# Side chains at the interface of a ZnuC minibinder

## The starting design

The starting design is a helical minibinder of 87 residues that lies against ZnuC, the ATP-binding protein of the high-affinity zinc uptake system, from Collinsella.

Target sequence: METPIEICDLSFSYGSVPVLAHCSLIIAHGQAVILSGENGAGKSTLLKLALGELVPQQGDALLFGTPAHSFTDWHRVGYVPQRAGGSYDRFPATVAEIVAANRYALGHSQRRGSHAAALQALELVGLVDHANSLIGELSGGQQQRALLARALVNHPELLVLDEPTSGLDRSSVDEFIEVMATLMRDPERVVLMVSHDLERLEGLEADRIVLSQGVIHHA

Starting binder: METEEEKKKRAILIKELKKLIKKVEKEVKDKKMKKKLKDGLKELLEKAEAKDPELSLMLLTTLGRTAAVILVAKYGIDFTEFMKKLR

Structure prediction before any mutation:
């Protein structure tokens, strides 16, 4: 059984500007990890390397045993980007349509049942009653949960979340944490969450590691 | 800061978004819906061109692919080349 994420003695620089130095991290089956660190510590760069957007200059980044830059089985990975206001504000798509669109990772063309799968994913995140709302009509917290539903619609083995509570008020964070705690009870789901604000994530049962000035610290 | 690979991917995204906008202009009959679709795609294009620091290239690519799929599924507009050129 291949390891979901392996970072092996990984170093990376943007040109002559070093960002990550000799980073090692294993995220095993059934594991949830919160990677914390201050802005500028290299968290976004490490995520890009783990997801194959960047190629390391030294060391390796593997997804399920395959170099991340060569990985193709993207239906196994759900990605929740850091939400930015106005991303879909004017695009005339419903919440269900946004979620269903990720079913394309399963192969060719929109398949029958994609709407039903979207509704099931929306139910998991407590948004099924908003399925027919336009995405731009949702609050910031609801938009974040819609993006989570989109990431879940293909039943990924690995869920990667980038600053998922950033910009959310306390009640929206609490709702998000409740959803995540439920999802993390599934022993087959592996979670990597990147955040600069660990206090907001105290309700989640996860291994916590720190990235500081390009170096991973296993506490 | 962007690598050469990221610059190439951004250029492809920009080019394909422009093609999507042109296809909407040409193929969508309903004037109100055409405007809404064009406005949404133009917003994505502007963000891709501006290198908005709040929007990573990964997010922009994800949103672009999502928009393309919705255009195929909902409006019957063929964007299979968009899918082939972006992850």
């Amino acid at each position: 059984m291949e390891t979901p994420i392996e970072i092996c003695d990984l170093s990376f620089s943007y040109g002559s500007v070093p960002v990550l130095a000799h980073c090692s991290l294993i995220i095993a089956h059934g594991q949830a990890v919160i990677l914390s660190g201050e802005n500028g510590a290299g968290k976004s760069t490490l995520l890009k390397l783990a997801l194959g957007e960047l190629v390391p200059q030294q060391g390796d980044a593997l997804l399920f045993g395959t170099p991340a830059h060569s990985f193709t089985d993207w239906h196994r990975v759900g990605y929740v980007p850091q939400r930015a206001g106005g991303s879909y504000d004017r695009f005339p798509a419903t919440v269900a349509e946004i979620v269903a669109a990720n079913r394309y990772a399963l192969g060719h063309s929109q398949r029958r049942g994609s709407h039903a799968a979207a509704l099931q994913a929306l139910e998991l995140v407590g948004l099924v009653d908003h399925a027919n709302s336009l995405i731009g009509e949702l609050s910031g917290g609801q938009q974040q949960r819609a993006l989570l539903a989109r990431a879940l619609v293909n039943h990924p083995e690995l869920l990667v979340l980038d600053e998922p509570t950033s910009g959310l008020d306390r009640s929206s964070v609490d709702e998000f944490i409740e959803v995540m705690a439920t999802l993390m009870r599934d022993p087959e789901r592996v979670v990597l969450m990147v955040s600069h604000d660990l206090e907001r994530l105290e309700g989640l049962e996860a291994d916590r590691i720190v990235l500081s000035q390009g170096v991973i610290h296993h506490a | 800061m962007e690598t050469e690979e990221e610059k190439k991917k951004r250029a492809i995204l920009i080019k394909e978004l422009k093609k999507l906008i042109k296809k909407v202009e040409k193929e969508v009959k309903d004037k109100k819906m055409k405007k809404k679709l064009k406005d949404g795609l133009k917003e994505l294009l502007e963000k891709a061109e501006a290198k908005d620091p709040e929007l990573s290239l990964m997010l922009l690519t994800t949103l672009g692919r999502t928009a393309a799929v919705i255009l195929v599924a909902k409006y019957g507009i063929d964007f299979t080349e968009f899918m082939k050129k972006l992850r």

However plausible, the structures and binding effects described here are computed predictions, not measurements.

Binder helix 3 runs through the middle of the interface, from Met58 beside the target's Tyr79 to Lys74, which pairs with the target's Glu97. Helix 2 rests on the target loop bearing Phe91 and Pro92. Helix 1 forms salt bridges to the target's Lys48 and Glu53, and the binder's last residue, Arg87, lies against the target's Trp74.

Each round compares a variant with the parent sequence, the best design so far. Replacements are carried forward only if the variant improves on it.

## Helix 3 and the loop before it

Round 1. With M58E, the binder likely ranks below the parent sequence. Met58 nestles against the target's Leu51, Glu53 and Tyr79, whereas the variant cannot be placed reliably. A carboxylate probably suits neither the nonpolar surfaces nor the negative charge nearby.

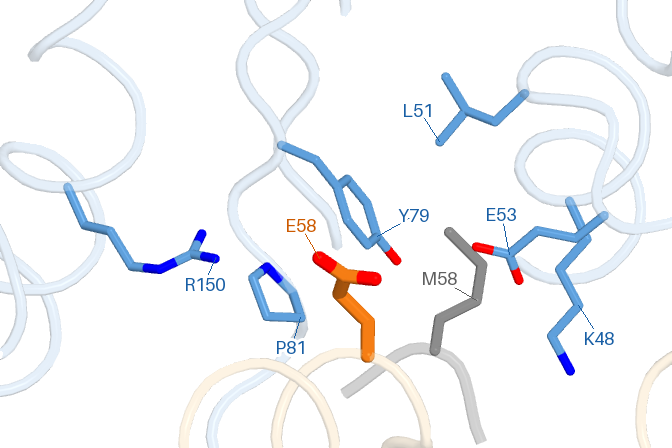
M58E near the target's Leu51, Glu53 and Tyr79, with the old side chain gray, the new one orange and target residues blue. Only one of the repeated predictions is pictured each time, with dashes for its possible hydrogen bonds; only those that persist from model to model count as bonds in the text.

Round 2. With L59I in place, the binder is predicted to bind far worse. Leu59 meets the target's Pro81, and the variant has no dependable docking position. Isoleucine is the same size but branches closer to the backbone, which may spoil the fit within the helix.

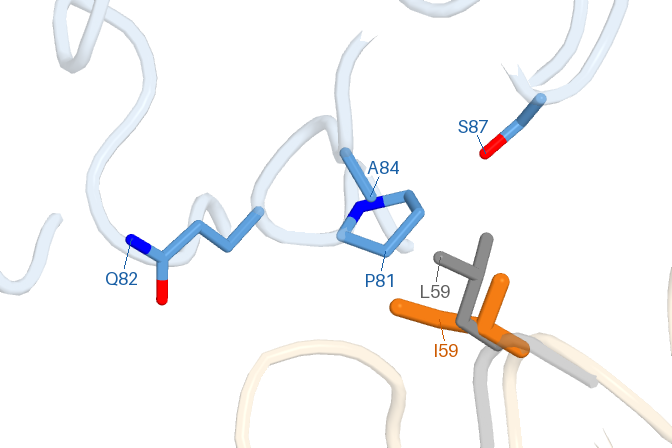
L59I beside the target's Pro81, Gln82, Ala84 and Ser87.

Round 3. The M58Y variant shows far poorer predicted binding. Its placement is uncertain, so there are no new contacts to inspect. Taken with M58E, it suggests that the site by the target's Tyr79 prefers a flexible nonpolar chain to a charge or a rigid ring.

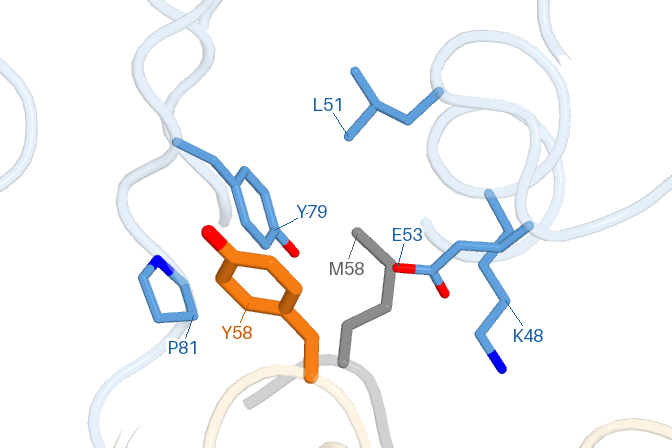
M58Y among the target's Leu51, Glu53 and Tyr79.

Round 4. If you make L55Y, predicted binding rises sharply. In this binder loop, tyrosine keeps leucine's contact with the target's Ala84 and adds a hydrogen bond to the backbone of Gly85. The binder's Met58 also gains contact with the target's Lys48, and its Thr62 with Pro81. A long ring with a polar tip seems well matched to this target loop, and L55Y enters the parent sequence.

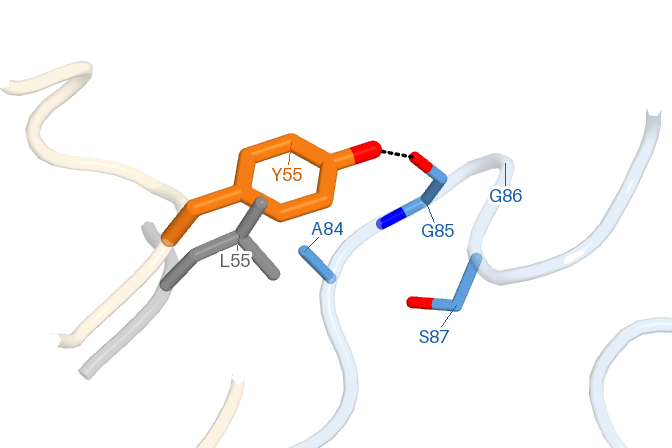
L55Y along the target loop from Ala84 to Ser87.

## The C-terminus and the surroundings of helix 3

Round 5. With R87M, the binder likely falls below the parent sequence. Arg87 lies against the target's Trp74, which methionine only grazes. Arginine's flat, positive end group may make the better partner for an aromatic ring.

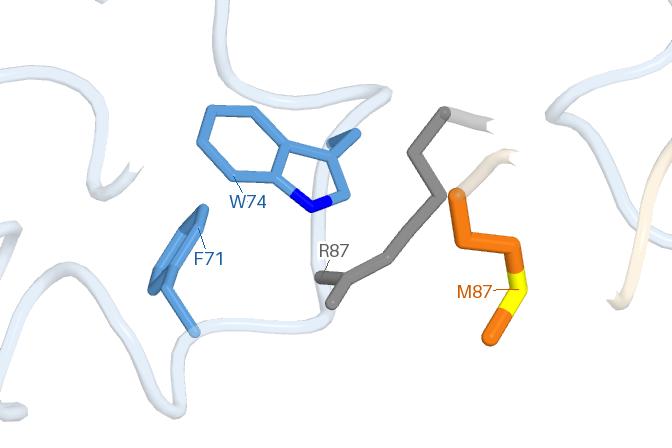
R87M near the target's Phe71 and Trp74.

Round 6. With T62A in place, the binder is expected to bind much more weakly. Thr62 presses on the target's Pro81, while alanine merely brushes Arg150. The binder's Leu37 and Leu41 also lose the target's Phe91, so threonine may help seat the wider interface.

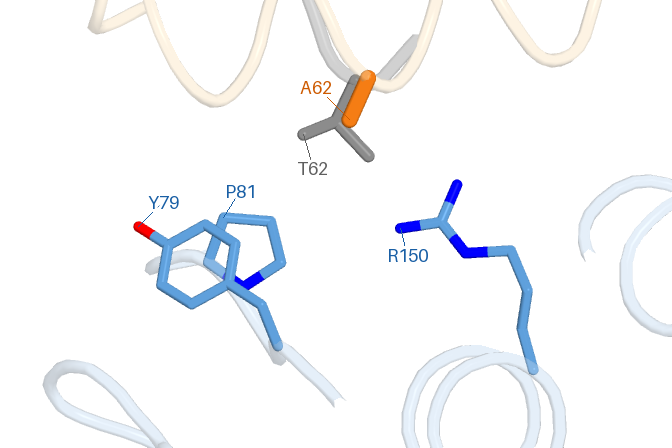
T62A with the target's Tyr79, Pro81 and Arg150.

Round 7. The Y55I variant shows poorer computed binding. Isoleucine loses the hydrogen bond to the target's Gly85 and scarcely reaches Ala84 and Ser87. Like the original leucine, it probably lacks the length and polar tip that suit this loop.

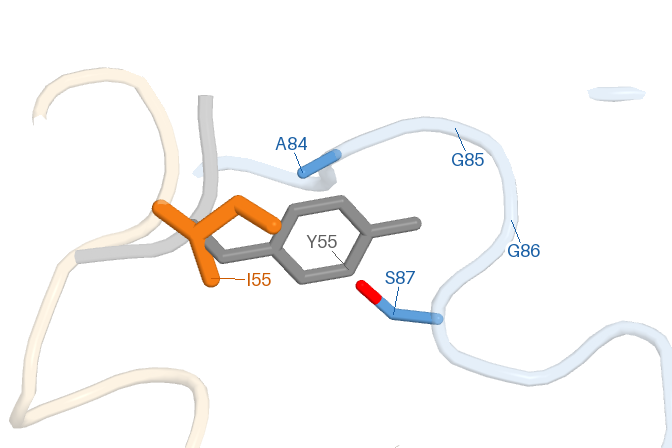
Y55I beside target residues Ala84 to Ser87.

Round 8. If you make E54D and K74L together, predicted binding drops steeply. The binder's Glu54 only skims the target's Ala84, but its Lys74 forms a salt bridge to Glu97 that leucine cannot make. That loss is a reasonable suspect, although the variant has no reliable pose and the two effects cannot be separated.

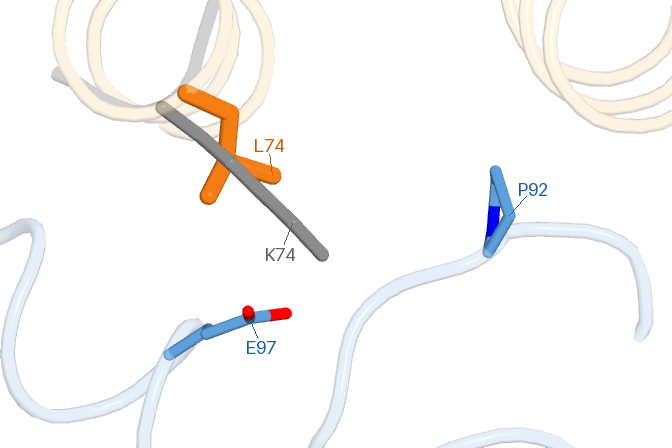
K74L near the target's Pro92 and Glu97.

Round 9. With R87H, the binder likely ranks beneath the parent sequence. Histidine makes only glancing contact with the target's Glu53 and Trp74. As with methionine, the cost seems to come from giving up arginine's packing against the tryptophan.

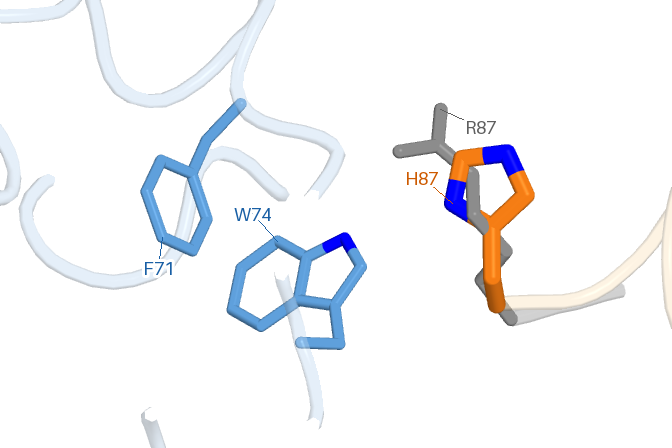
R87H beside the target's Phe71 and Trp74.

Round 10. With K74W in place, the binder is modelled to bind far worse. Lysine offers the target's Glu97 both a chain to rest against and an opposite charge. Tryptophan is bulky and neutral, and the variant yields no trustworthy pose, which supports a role for the salt bridge.

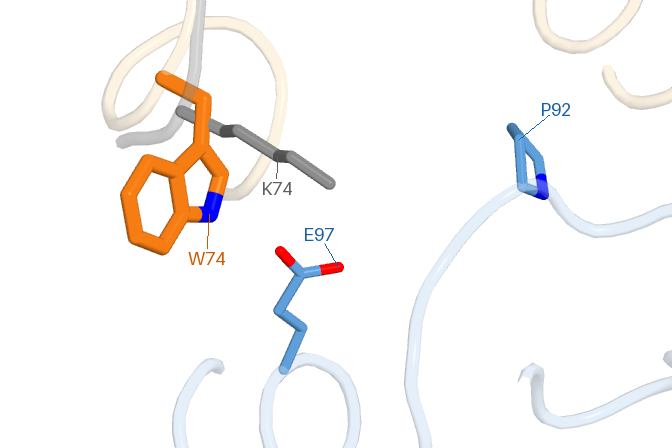
K74W with the target's Pro92 and Glu97.

## Helices 1 and 2

Round 11. The variant combining E6G and L37A shows much poorer predicted binding. Glycine gives up Glu6's salt bridge to the target's Lys48 and its contact with Leu54. Alanine hardly reaches the target's Phe91 and Pro92, where Leu37 rests. Both replacements remove interacting atoms, and either or both could be responsible.

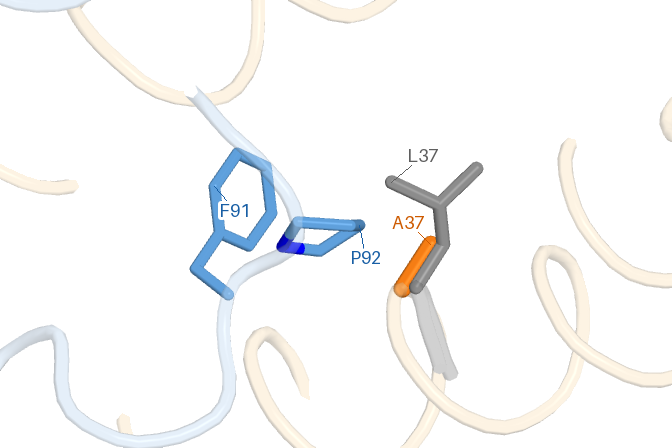
L37A facing the target's Phe91 and Pro92.

Round 12. If you make E6F, expected binding falls a long way. Phenylalanine settles on the target's Gly52 and Glu53 instead of Lys48 and Leu54. The binder shifts, and its Lys9 loses the salt bridge to Glu53. New hydrogen bonds near the binder's N-terminus apparently do not make up for the lost charge pairs.

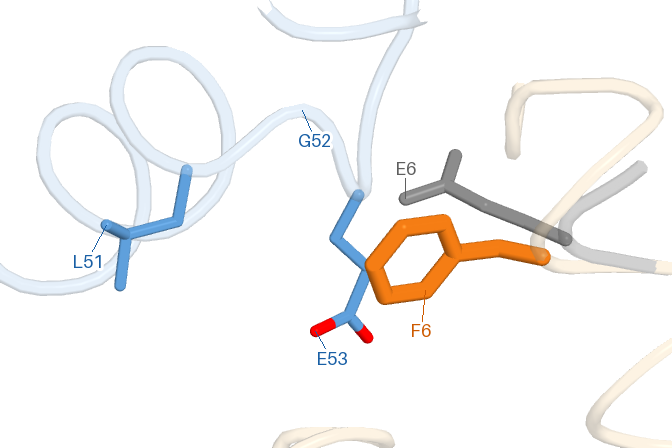
E6F by the target's Leu51, Gly52 and Glu53, with the old binder laid onto the new pose.

## The target's Phe91 loop and the binder's periphery

Round 13. With L63K, the binder likely ranks far below the parent sequence. Leu63 sits against the target's Ser87 and Tyr88, and the variant cannot be docked with confidence. Burying a charge at this packed site is probably costly.

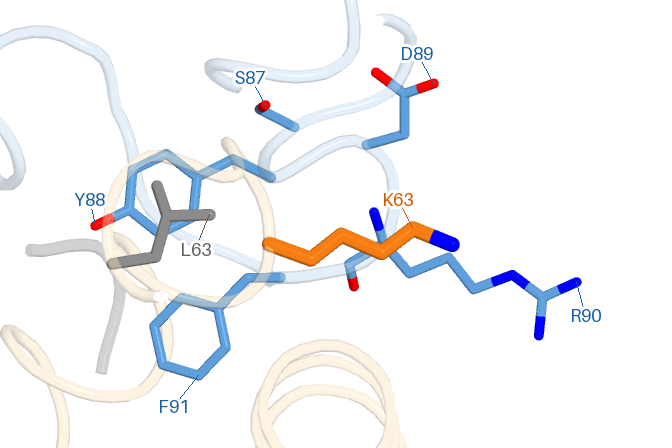
L63K near target residues Ser87 to Phe91, with the variant laid onto the earlier design's pose.

Round 14. With E43D and R87E in place, the binder is predicted to bind far more weakly. Glu43 lightly touches the target's Gly86 and Arg90, and Arg87 lies on Trp74, but neither new residue holds a steady contact. The other replacements of Arg87 make it a likely contributor, though E43D may share the cost.

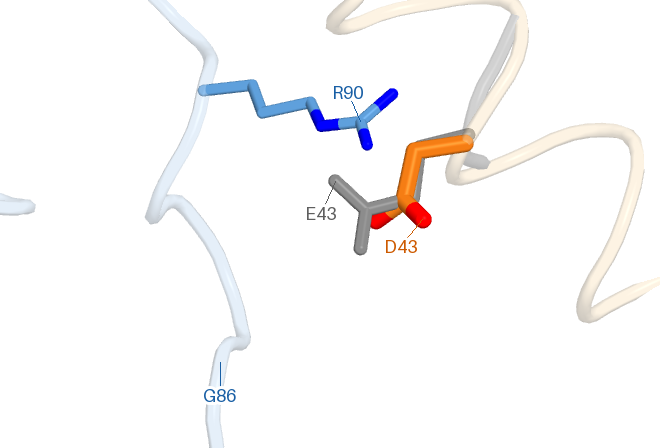
E43D near the target's Gly86 and Arg90.

Round 15. The G40F variant shows better predicted binding. Glycine hardly meets the target's Arg90 and Phe91, whereas phenylalanine covers Phe91 and Pro92, presumably filling a gap with nonpolar surface. The binder's Glu43 gains a salt bridge to Arg90, and its Leu63 and Thr66 reach Phe91 as Leu37 and Leu41 let go. Binder Tyr55 loses its hydrogen bond, so that bond appears dispensable here. G40F joins the parent sequence.

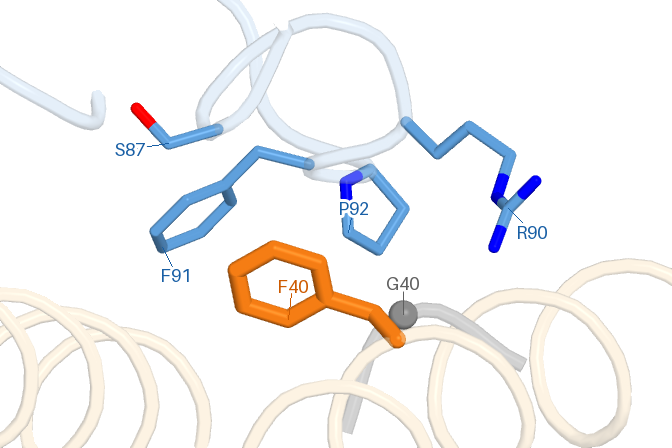
G40F with the target's Ser87, Arg90, Phe91 and Pro92.

Round 16. If you make L37W and L63I together, computed binding goes up. Trp37 spans the target's Phe91 and Pro92, where leucine reaches only Pro92, and Ile63 keeps the contacts with Tyr88 and Phe91. The binder's Phe40 gains contact with the target's Arg90, while its Met33 leaves Pro92. Broader coverage of the loop may explain the gain, but neither replacement is tested alone. Both are carried forward.

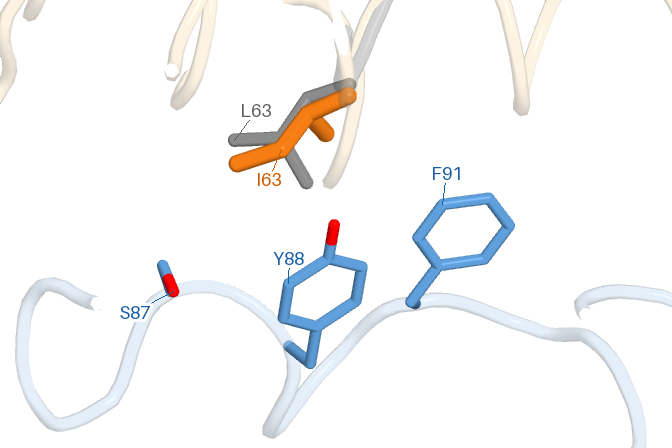
L63I beside the target's Ser87, Tyr88 and Phe91.

Round 17. With F79I, the binder likely ranks about level with the parent sequence. Neither side chain at this binder loop position makes lasting contact with the target, which fits the outcome. Phe79 stays.

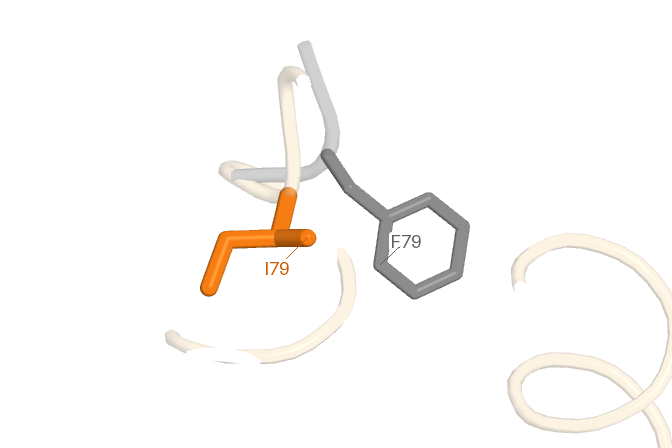
F79I, with no target residue close enough to be drawn.

## The interface as a whole

The best design is that of round 16. It carries L37W, G40F, L55Y and L63I, has a confidently modelled interface, and is predicted to bind far better than the start.

Final binder: METEEEKKKRAILIKELKKLIKKVEKEVKDKKMKKKWKDFLKELLEKAEAKDPEYSLMLLTTIGRTAAVILVAKYGIDFTEFMKKLR

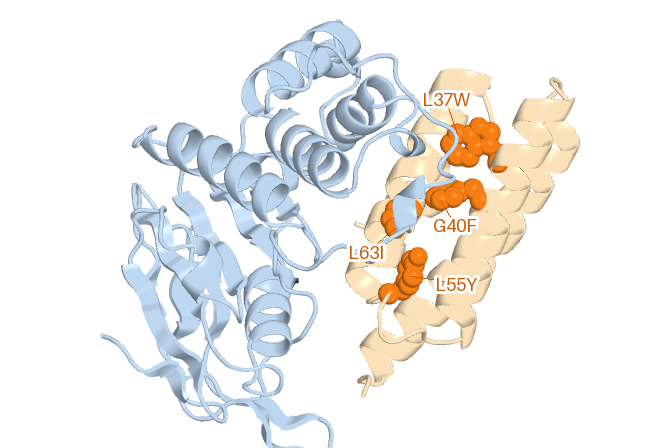
The final complex, with the target pale blue, the binder pale orange and side chains that differ from the start as orange spheres.

The predictions favor aromatic side chains along the target's loops: tyrosine at binder position 55 beside Ala84, and phenylalanine at 40 over Phe91 and Pro92. Tryptophan at 37 and isoleucine at 63 are favored as a pair. In binder helix 3, shape appears to matter closely, with flexible methionine preferred at 58, leucine at 59, threonine at 62 and a nonpolar residue at 63.

Around this core, the predictions favor keeping the binder's Glu6 opposite the target's Lys48, its Lys74 opposite Glu97, and its Arg87 against Trp74. They argue against glutamate or a bulky ring at 58, isoleucine at 59, a smaller side chain at 62, a positive charge at 63, and trading the outer charged contacts for hydrophobic bulk.